# Editing a minibinder against Gamma-2-syntrophin-like

The target is Gamma-2-syntrophin-like: MCSWQGEMLCFTVDFALGFTCFDSKTKNVLWRFKFSQLKGSSDDGKTRVKLLFQNLDTKQIETKELEFQDLTVVLHCIHSFIAAKVASVDPVFIDSQSIARKHTYSH

The starting binder is: KDEIVERFLEKLRKIARKFSGRETKPYVLAILQLFRLEFLEAIETSENAEEIFEEFIEEAKGFLRFFISFLKRYKKQ

Predicted starting complex, target first:
């Protein structure tokens, strides 16, 4: 999960929950959409991102605009989290039993 | 169980081919490995692995659309 804290709003990206925006004080969820509901996005390359989510019930597009201090920081945070998680796991076909036996043998 | 995992991996390989470019391939592969790990964990606690399969595939594609779009803009800087 990657999280960005603002004065009024928090925005999170989580593999289980999708995109979530909640009030920073009350922690009430203001909106939440799954990744699959994202139908479009745009940004100004600096601070603003516009996300177009499809409502599953109405099929209508809901537009959410977010403002960050710097979009590159958001991208770097996601990069770092992904790289760290994958670095702890072999990126090829892994036999977990095979890997466990190698570590055990080091004695 | 092992069959559904293998089918999931094949689906992920197809997605990787679709979304990967020369500069984006390492990131696409890393992201798909995370969704693979999340899928494996989810099916351990669920009786409806086929529903989870389709949900995770669509979520992986959605996340890739979001991330790769921004990555390409950032890398060109």
């Amino acid at each position: 999960m990657c999280s960005w804290q603002g004065e009024m709003l928090c925005f999170t990206v989580d593999f289980a929950l999708g995109f979530t925006c909640f009030d920073s004080k009350t922690k009430n969820v203001l909106w939440r959409f799954k990744f699959s509901q994202l139908k479009g996005s745009s940004d100004d390359g600096k601070t603003r991102v516009k996300l177009l989510f499809q409502n599953l019930d109405t099929k209508q597009i809901e537009t959410k605009e977010l403002e960050f201090q710097d979009l590159t920081v958001v991208l770097h945070c996601i990069h770092s989290f992904i790289a760290a998680k994958v670095a702890s796991v072999d990126p090829v076909f892994i036999d977990s039993q095979s890997i466990a036996r190698k570590h055990t043998y080091s004695h | 169980k092992d069959e559904i995992v293998e089918r999931f991996l094949e689906k992920l390989r197809k997605i990787a081919r679709k979304f990967s470019g020369r500069e984006t391939k390492p990131y696409v592969l890393a992201i798909l490995q995370l969704f693979r790990l999340e899928f494996l964990e989810a099916i351990e606690t669920s009786e409806n692995a086929e529903e989870i399969f389709e949900e995770f595939i669509e979520e992986a594609k959605g996340f890739l659309r979001f991330f790769i779009s921004f990555l390409k803009r950032y890398k060109k800087q």

All structures and outcomes here reflect how a computer model sees the interface, and none comes from an experiment.

## Helix 3 and the target's helical face

What happens when the binder's Phe70 changes to Ile and its Tyr74 to Phe?

Result: The predicted effect is positive, and this mutant becomes the baseline, the design that the next edits build on. Position 70 trades the target's Val49 and Leu75 for Ile78. Position 74, now without a hydroxyl, moves from the target's Thr72 and Leu75 to His76. The whole binder also shifts, bringing its Leu34 onto the target's Val89. The smaller side chains may let it settle more comfortably, though neither edit can be credited alone.

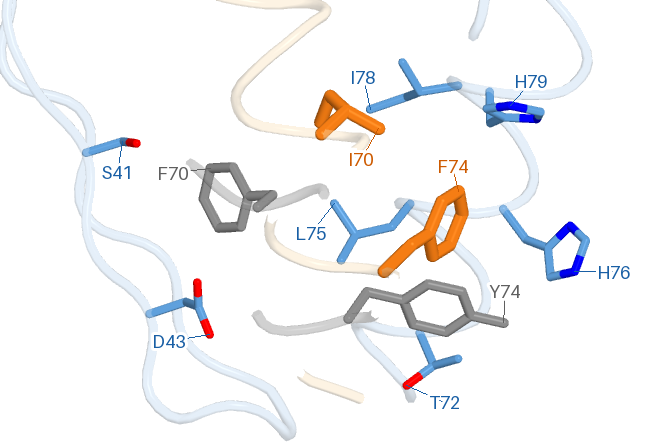
Phe70 to Ile and Tyr74 to Phe near the target's Leu75, His76 and Ile78, with old side chains gray, new ones orange and target residues blue. Throughout, dashed lines are the polar contacts of just the one model drawn; the description keeps to bonds found in a majority of the models.

How does the binder respond to Glu59 to Gln with Phe74 to Leu?

Result: The pair is predicted to destabilize the complex severely, so the baseline stays. Glu59 hydrogen bonds to the target's Ser36 and to the backbone of its Phe35 and Ser36. Gln59 makes none of these bonds and only grazes the site. Leu74 actually broadens its position's reach, from the target's His76 alone to Leu75, His76 and His79, which makes the lost hydrogen bonds the likelier cause.

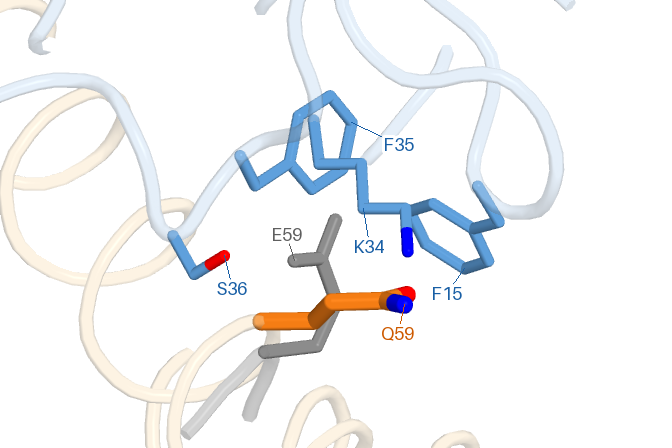
Glu59 to Gln beside the target's Lys34, Phe35 and Ser36.

What if Phe74 to Leu comes with Ser69 to Arg instead?

Result: The predicted effect is strongly positive, and both edits enter the baseline. Ser69 has no lasting contact, whereas the much longer Arg69 reaches the target's Ser41, packing against it and hydrogen bonding to it, backbone included. Leu74 again lies across the target's Leu75, His76 and His79, and the binder's Gln77 gains a hydrogen bond to the target's Thr72. The edits share the credit, but Leu74 is evidently compatible with a good prediction.

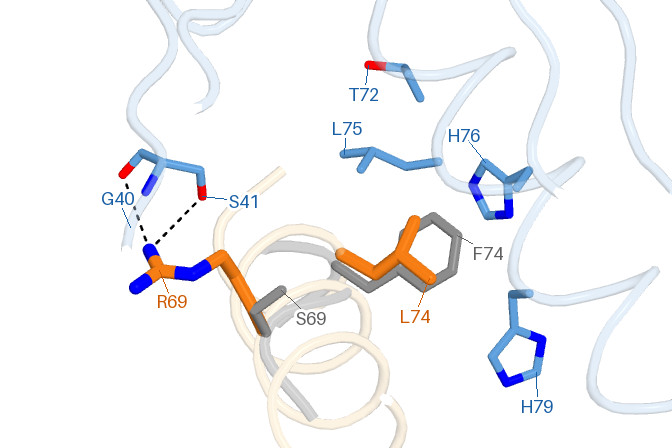
Ser69 to Arg and Phe74 to Leu with the target's Ser41, Leu75, His76 and His79.

## Around the target's Asp43

What do Ile31 to Leu and Arg73 to Asp do together?

Result: They are predicted to destabilize the complex, and neither is kept. Arg73 forms a salt bridge with the target's Asp43, and Asp73 replaces that attraction with two negative charges side by side. The binder's Arg69 picks up a salt bridge to the same aspartate, and Leu31 packs more fully than Ile31 against the target's Ile82 and Val86. These gains apparently fail to offset the charge reversal.

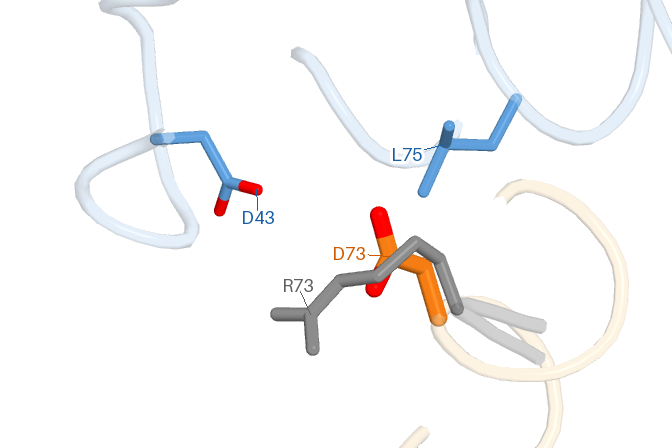
Arg73 to Asp next to the target's Asp43 and Leu75.

How does a mutant with Arg13 to Lys and Arg73 to His fare?

Result: Its predicted effect is strongly negative, leaving the baseline as it is. His73 still rests on the target's Leu75, but offers Asp43 a hydrogen bond in place of a salt bridge. Histidine is shorter than arginine and mostly uncharged at neutral pH, which may matter here. Lys13 adds packing on the target's Ile94. The contacts alone do not explain why the drop is so large.

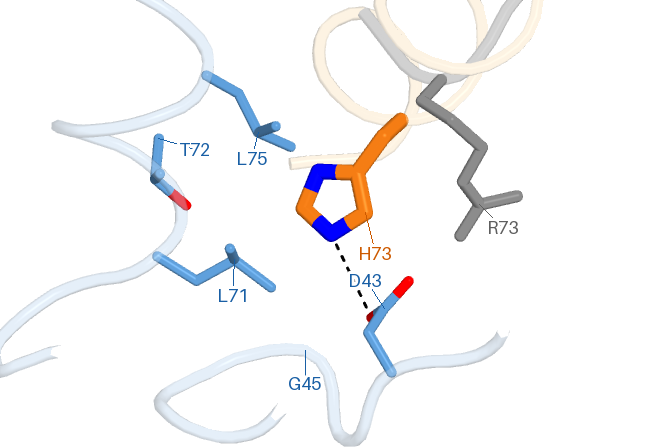
Arg73 to His among the target's Asp43, Thr72 and Leu75.

What about Arg65 to Tyr with Arg73 to Lys?

Result: The predicted effect is neutral, and the baseline is retained. Lys73 preserves both the salt bridge to the target's Asp43 and the packing on its Leu75, suggesting that a long, positive side chain is what this spot needs. Tyr65 removes a like-charge pairing between Arg65 and the target's Lys39, but finds no steady contact of its own.

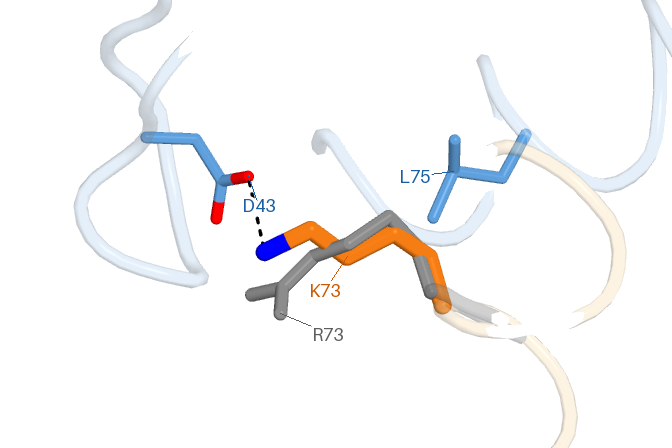
Arg73 to Lys beside the target's Asp43 and Leu75.

Where do Phe63 to Lys and Arg69 to Tyr lead?

Result: A large destabilization is predicted, so both are dropped. Phe63 sits among the target's Phe15, Phe35 and Ile82. Lys63 keeps the two rings as neighbors and hydrogen bonds to the Phe15 backbone, but loses Ile82 and brings a charge into an oily site, probably at a cost. Tyr69 gives up the hydrogen bonds to the target's Ser41 for one to Asp43. The binder's Glu59 also loses a backbone hydrogen bond.

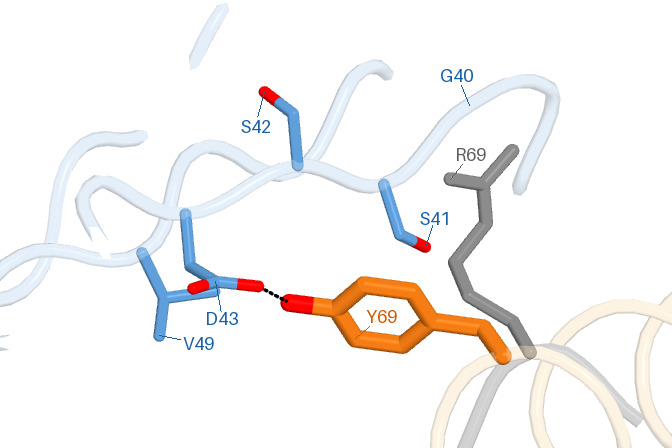
Arg69 to Tyr near the target's Ser41, Ser42 and Asp43.

## Helix 2 and the hydrophobic center

What follows from Tyr27 to Glu and Gly62 to Pro?

Result: The predicted effect is sharply negative, and the baseline holds. Tyr27 covers the target's Ala83, while Glu27 merely brushes His79. Pro62 packs against the target's Phe35 more than glycine does, but proline lacks the backbone NH that a helix relies on and may distort helix 3. The binder shifts, pulling its Ala30 off the target's Val86 and its Leu34 off the target's Phe15. Either edit could be responsible.

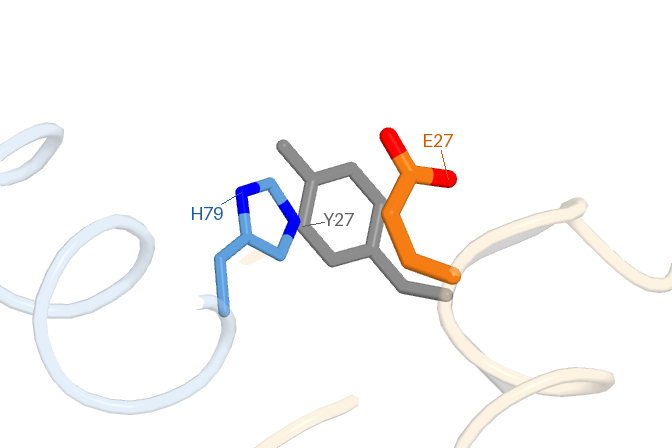
Tyr27 to Glu near the target's His79, with the old binder laid onto the new pose.

What is the effect of Gln33 to Gly plus Phe67 to Tyr?

Result: This mutant is predicted to destabilize the complex and is set aside. Tyr67 keeps the packing on the target's Ile82 and adds a hydrogen bond to His79. Gly33, with no side chain, gives up most of the contact that Gln33 has with the target's Phe93, and glycine also tends to loosen helices. A new hydrogen bond does not guarantee a better prediction overall.

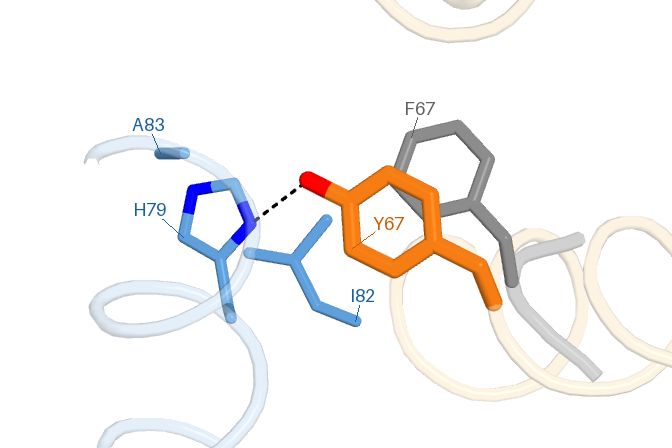
Phe67 to Tyr beside the target's His79, Ile82 and Ala83.

What happens with the binder's Phe35 to Tyr and Ile57 to Val?

Result: These edits are predicted to stabilize the complex, and they join the baseline. Tyr35 packs on the target's Phe15 just as the old ring does, and position 57 has no steady target contact with either side chain. The binder's Leu32 even loses its packing on the target's Phe93. The contacts do not account for this gain.

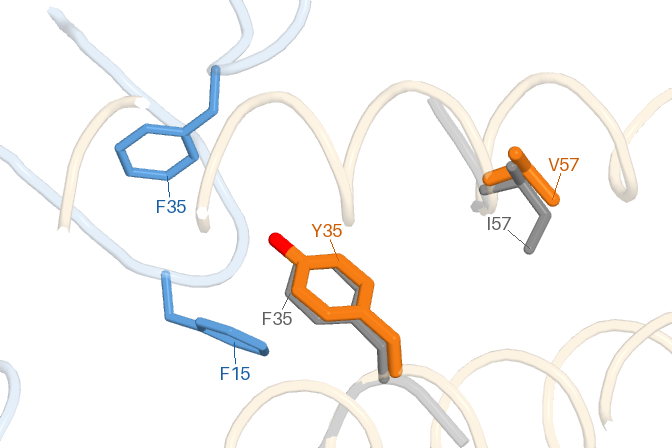
The binder's Phe35 to Tyr and Ile57 to Val, shown with the target's Phe15 and Phe35.

How do Leu32 to Ile and Phe66 to Val affect the complex?

Result: They are predicted to destabilize it greatly, and the baseline is unchanged. Phe66 spans a hydrophobic pocket formed by the target's Val13, Phe19, Phe35 and Ile78. The smaller Val66 reaches only the two phenylalanines, probably leaving the pocket underfilled. Position 32 loses just a glancing contact with the target's Ile94, so suspicion falls mainly on position 66.

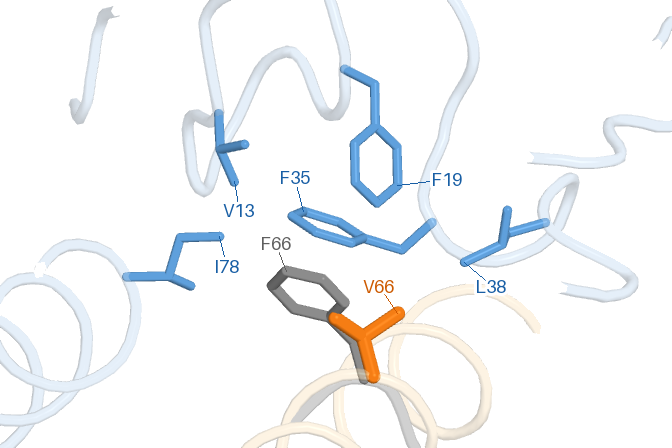
Phe66 to Val among the target's Val13, Phe19, Phe35 and Ile78.

And Leu32 to Trp with Ile70 to Pro?

Result: The predicted effect is strongly negative, and neither edit carries forward. The mutant cannot be placed on the target with confidence, so its contacts are unknown. In the baseline, Ile70 packs on the target's Ile78 from within helix 3, and a proline there could disrupt that helix. The bulk of Trp32 may contribute too.

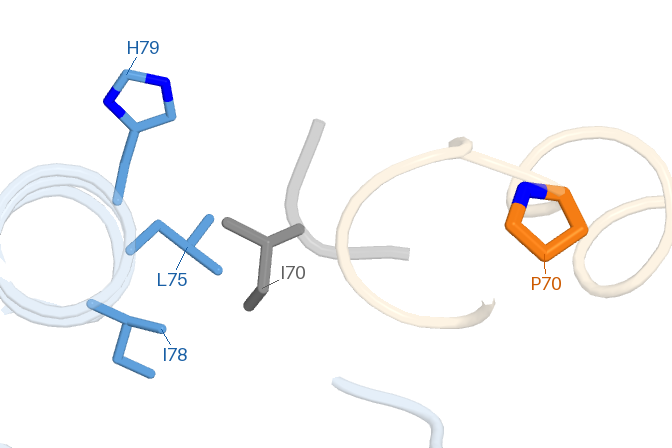
Ile70 to Pro near the target's Leu75, Ile78 and His79, with the mutant laid onto the baseline's pose.

What comes of Leu32 to Met and Glu38 to Asn?

Result: Predicted stability is essentially unchanged, so the baseline stays. Flexible Met32 turns a light touch on the target's Ile94 into real packing, while Asn38 skims the target's Phe15 much as Glu38 does. Both positions appear to be peripheral, where modest changes count for little.

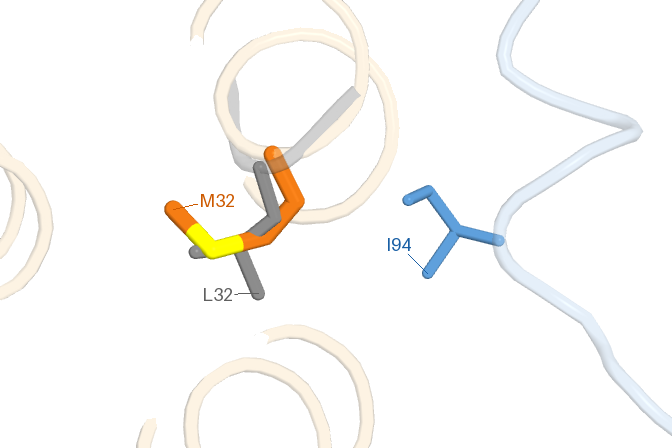
Leu32 to Met beside the target's Ile94.

## The target's Ser36 and the surrounding surface

What do Arg13 to Gln and Glu59 to Pro bring?

Result: Severe destabilization is predicted, and the mutant is discarded. No reliable binding arrangement emerges. Arg13 has only a faint contact with the target's Ile94 to lose, whereas Glu59 carries the hydrogen bonds to the target's Phe35 and Ser36. Proline cannot reproduce those and may also strain helix 3.

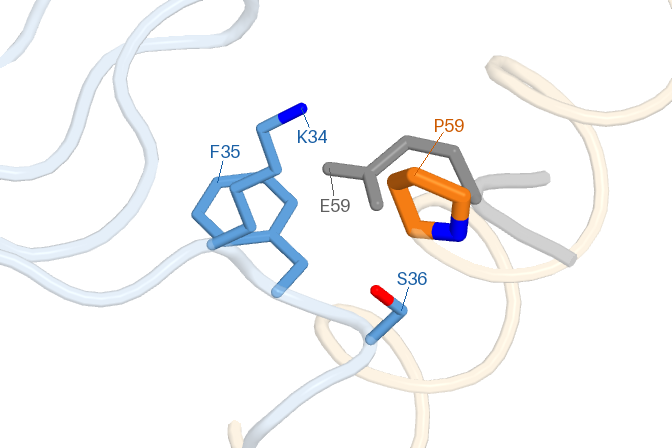
Glu59 to Pro with the target's Lys34, Phe35 and Ser36.

How does the binder do with Leu34 to Ile and Leu74 to Thr?

Result: The predicted effect is negative, so both leucines remain. Ile34 keeps the same partners as Leu34, the target's Phe15, Lys85 and Val89. The shorter, more polar Thr74 holds on to the target's Leu75 but loses His76 and His79. That reduced coverage is a plausible cause, although both new residues also favor helices less than leucine does.

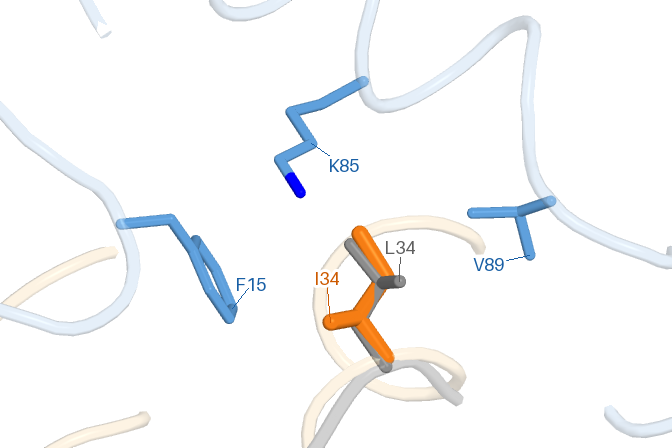
Leu34 to Ile against the target's Phe15, Lys85 and Val89.

What if Leu12 changes to Trp and Glu59 to Val?

Result: The predicted effect is heavily negative, and the baseline stands. Val59 has no polar group on its side chain and hardly reaches the target's Phe35 and Ser36, so the hydrogen bonds there vanish. Trp12 finds no steady partner. A new salt bridge between the binder's Glu55 and the target's Lys34 does not appear to compensate.

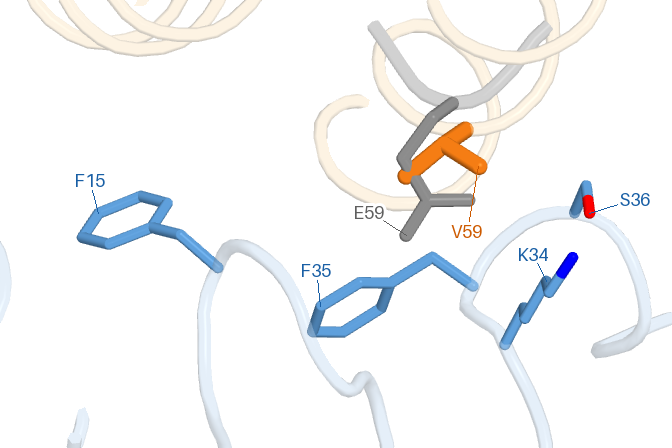
Glu59 to Val near the target's Lys34, Phe35 and Ser36.

What does Arg13 to Glu do alongside Glu59 to Gln?

Result: Together they are predicted to destabilize the complex badly, and both are left behind. Gln59 packs on the target's Phe35 but again makes none of glutamate's hydrogen bonds, while Glu13 has no lasting contact. The binder shifts, and helix 2 loses contacts with the target's Ala83, Val86 and Val89. Since Gln and Glu are nearly the same size, the charged carboxylate seems to be what matters, probably as an acceptor for the target's backbone NH groups.

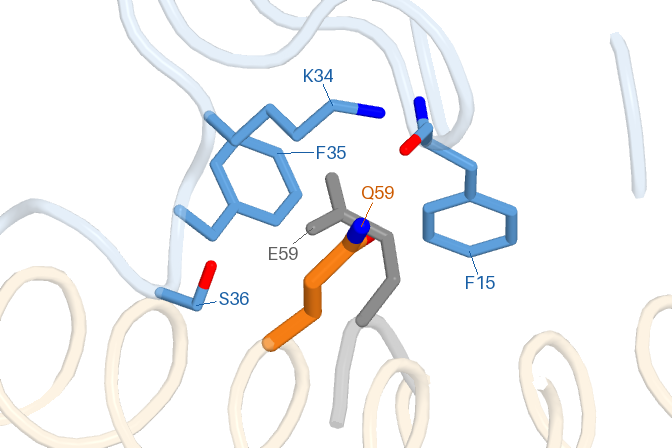
Glu59 to Gln with the target's Phe15, Lys34, Phe35 and Ser36.

How do Tyr35 to Met and Phe66 to Leu turn out?

Result: A strongly negative effect is predicted, and the baseline keeps both rings. The mutant has no dependable placement on the target. The edits remove one aromatic side chain from the target's Phe15 and another from the pocket lined by its Val13, Phe19, Phe35 and Ile78. As with Val66, a hydrophobic replacement may not suffice without the ring's size and shape, though Met35 could share the blame.

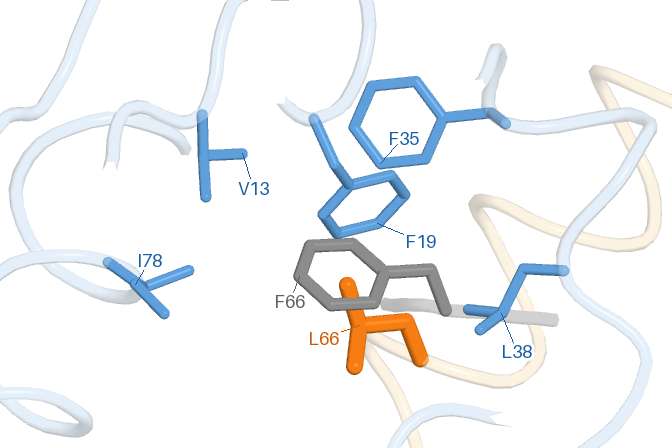
Phe66 to Leu among the target's Val13, Phe19, Phe35 and Ile78.

What happens with Arg69 to Tyr and Gln77 to Glu?

Result: The mutant is predicted to destabilize the complex and is not adopted. In this baseline, Arg69 simply packs on the target's Gly40. Tyr69 lies against the target's Ser41 and Ser42 and hydrogen bonds to Asp43, while Glu77 loses a faint contact with the target's Thr72 and Leu75. The contacts give no clear explanation, although both edits make the binder more negative near that aspartate.

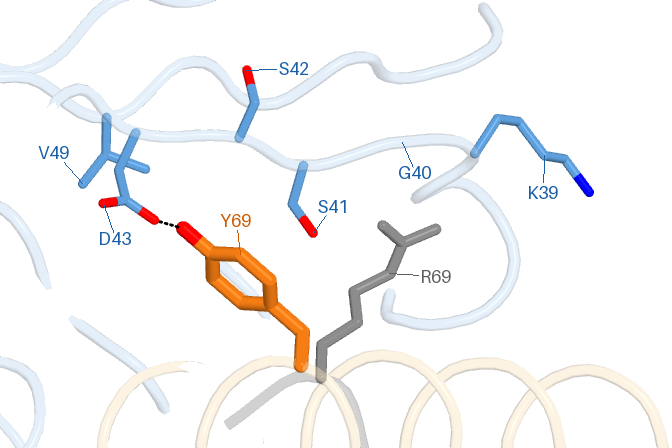
Arg69 to Tyr beside the target's Gly40, Ser41, Ser42 and Asp43.

## The interface as a whole

The best design is the baseline formed when Phe35 to Tyr and Ile57 to Val join Ser69 to Arg, Phe70 to Ile and Tyr74 to Leu, the last by way of Phe. It is predicted to be far better than the start, with a confidently modelled interface.

Its sequence is: KDEIVERFLEKLRKIARKFSGRETKPYVLAILQLYRLEFLEAIETSENAEEIFEEFVEEAKGFLRFFIRILKRLKKQ

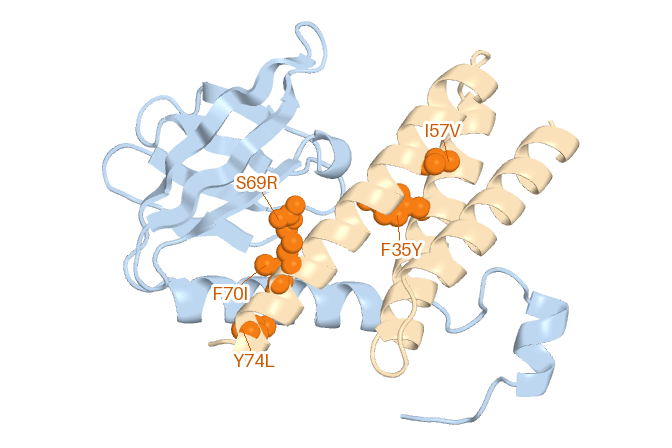
The whole final complex, with the target pale blue, the binder pale orange and the side chains that differ from the start as orange spheres.

Every mutant carries two edits, so lessons about single positions are inferences. The predictions favor a hydrophobic center on helix 3, with the binder's Phe63 against the target's Phe15, Phe35 and Ile82, and Phe66 filling the pocket beside the target's Val13 and Phe19. The binder's Phe67, Ile70 and Leu74 continue that surface along the target's helix from Leu75 to Ile82. On helix 2, Tyr27, Ala30, Gln33, Leu34 and Tyr35 together cover the target's Phe15 and its stretch from Ala83 to Val89.

Around that center, the predictions favor glutamate at binder position 59, hydrogen bonding to the target's Phe35 backbone and Ser36, and Arg or Lys at position 73, paired with the target's Asp43. At position 69 they lean toward Arg over Ser or Tyr.

They disfavor replacing Glu59 even with Gln, shrinking Phe66, putting a charge at position 63, giving up the positive charge at 73, shortening Leu74 to Thr, and placing proline in helix 3.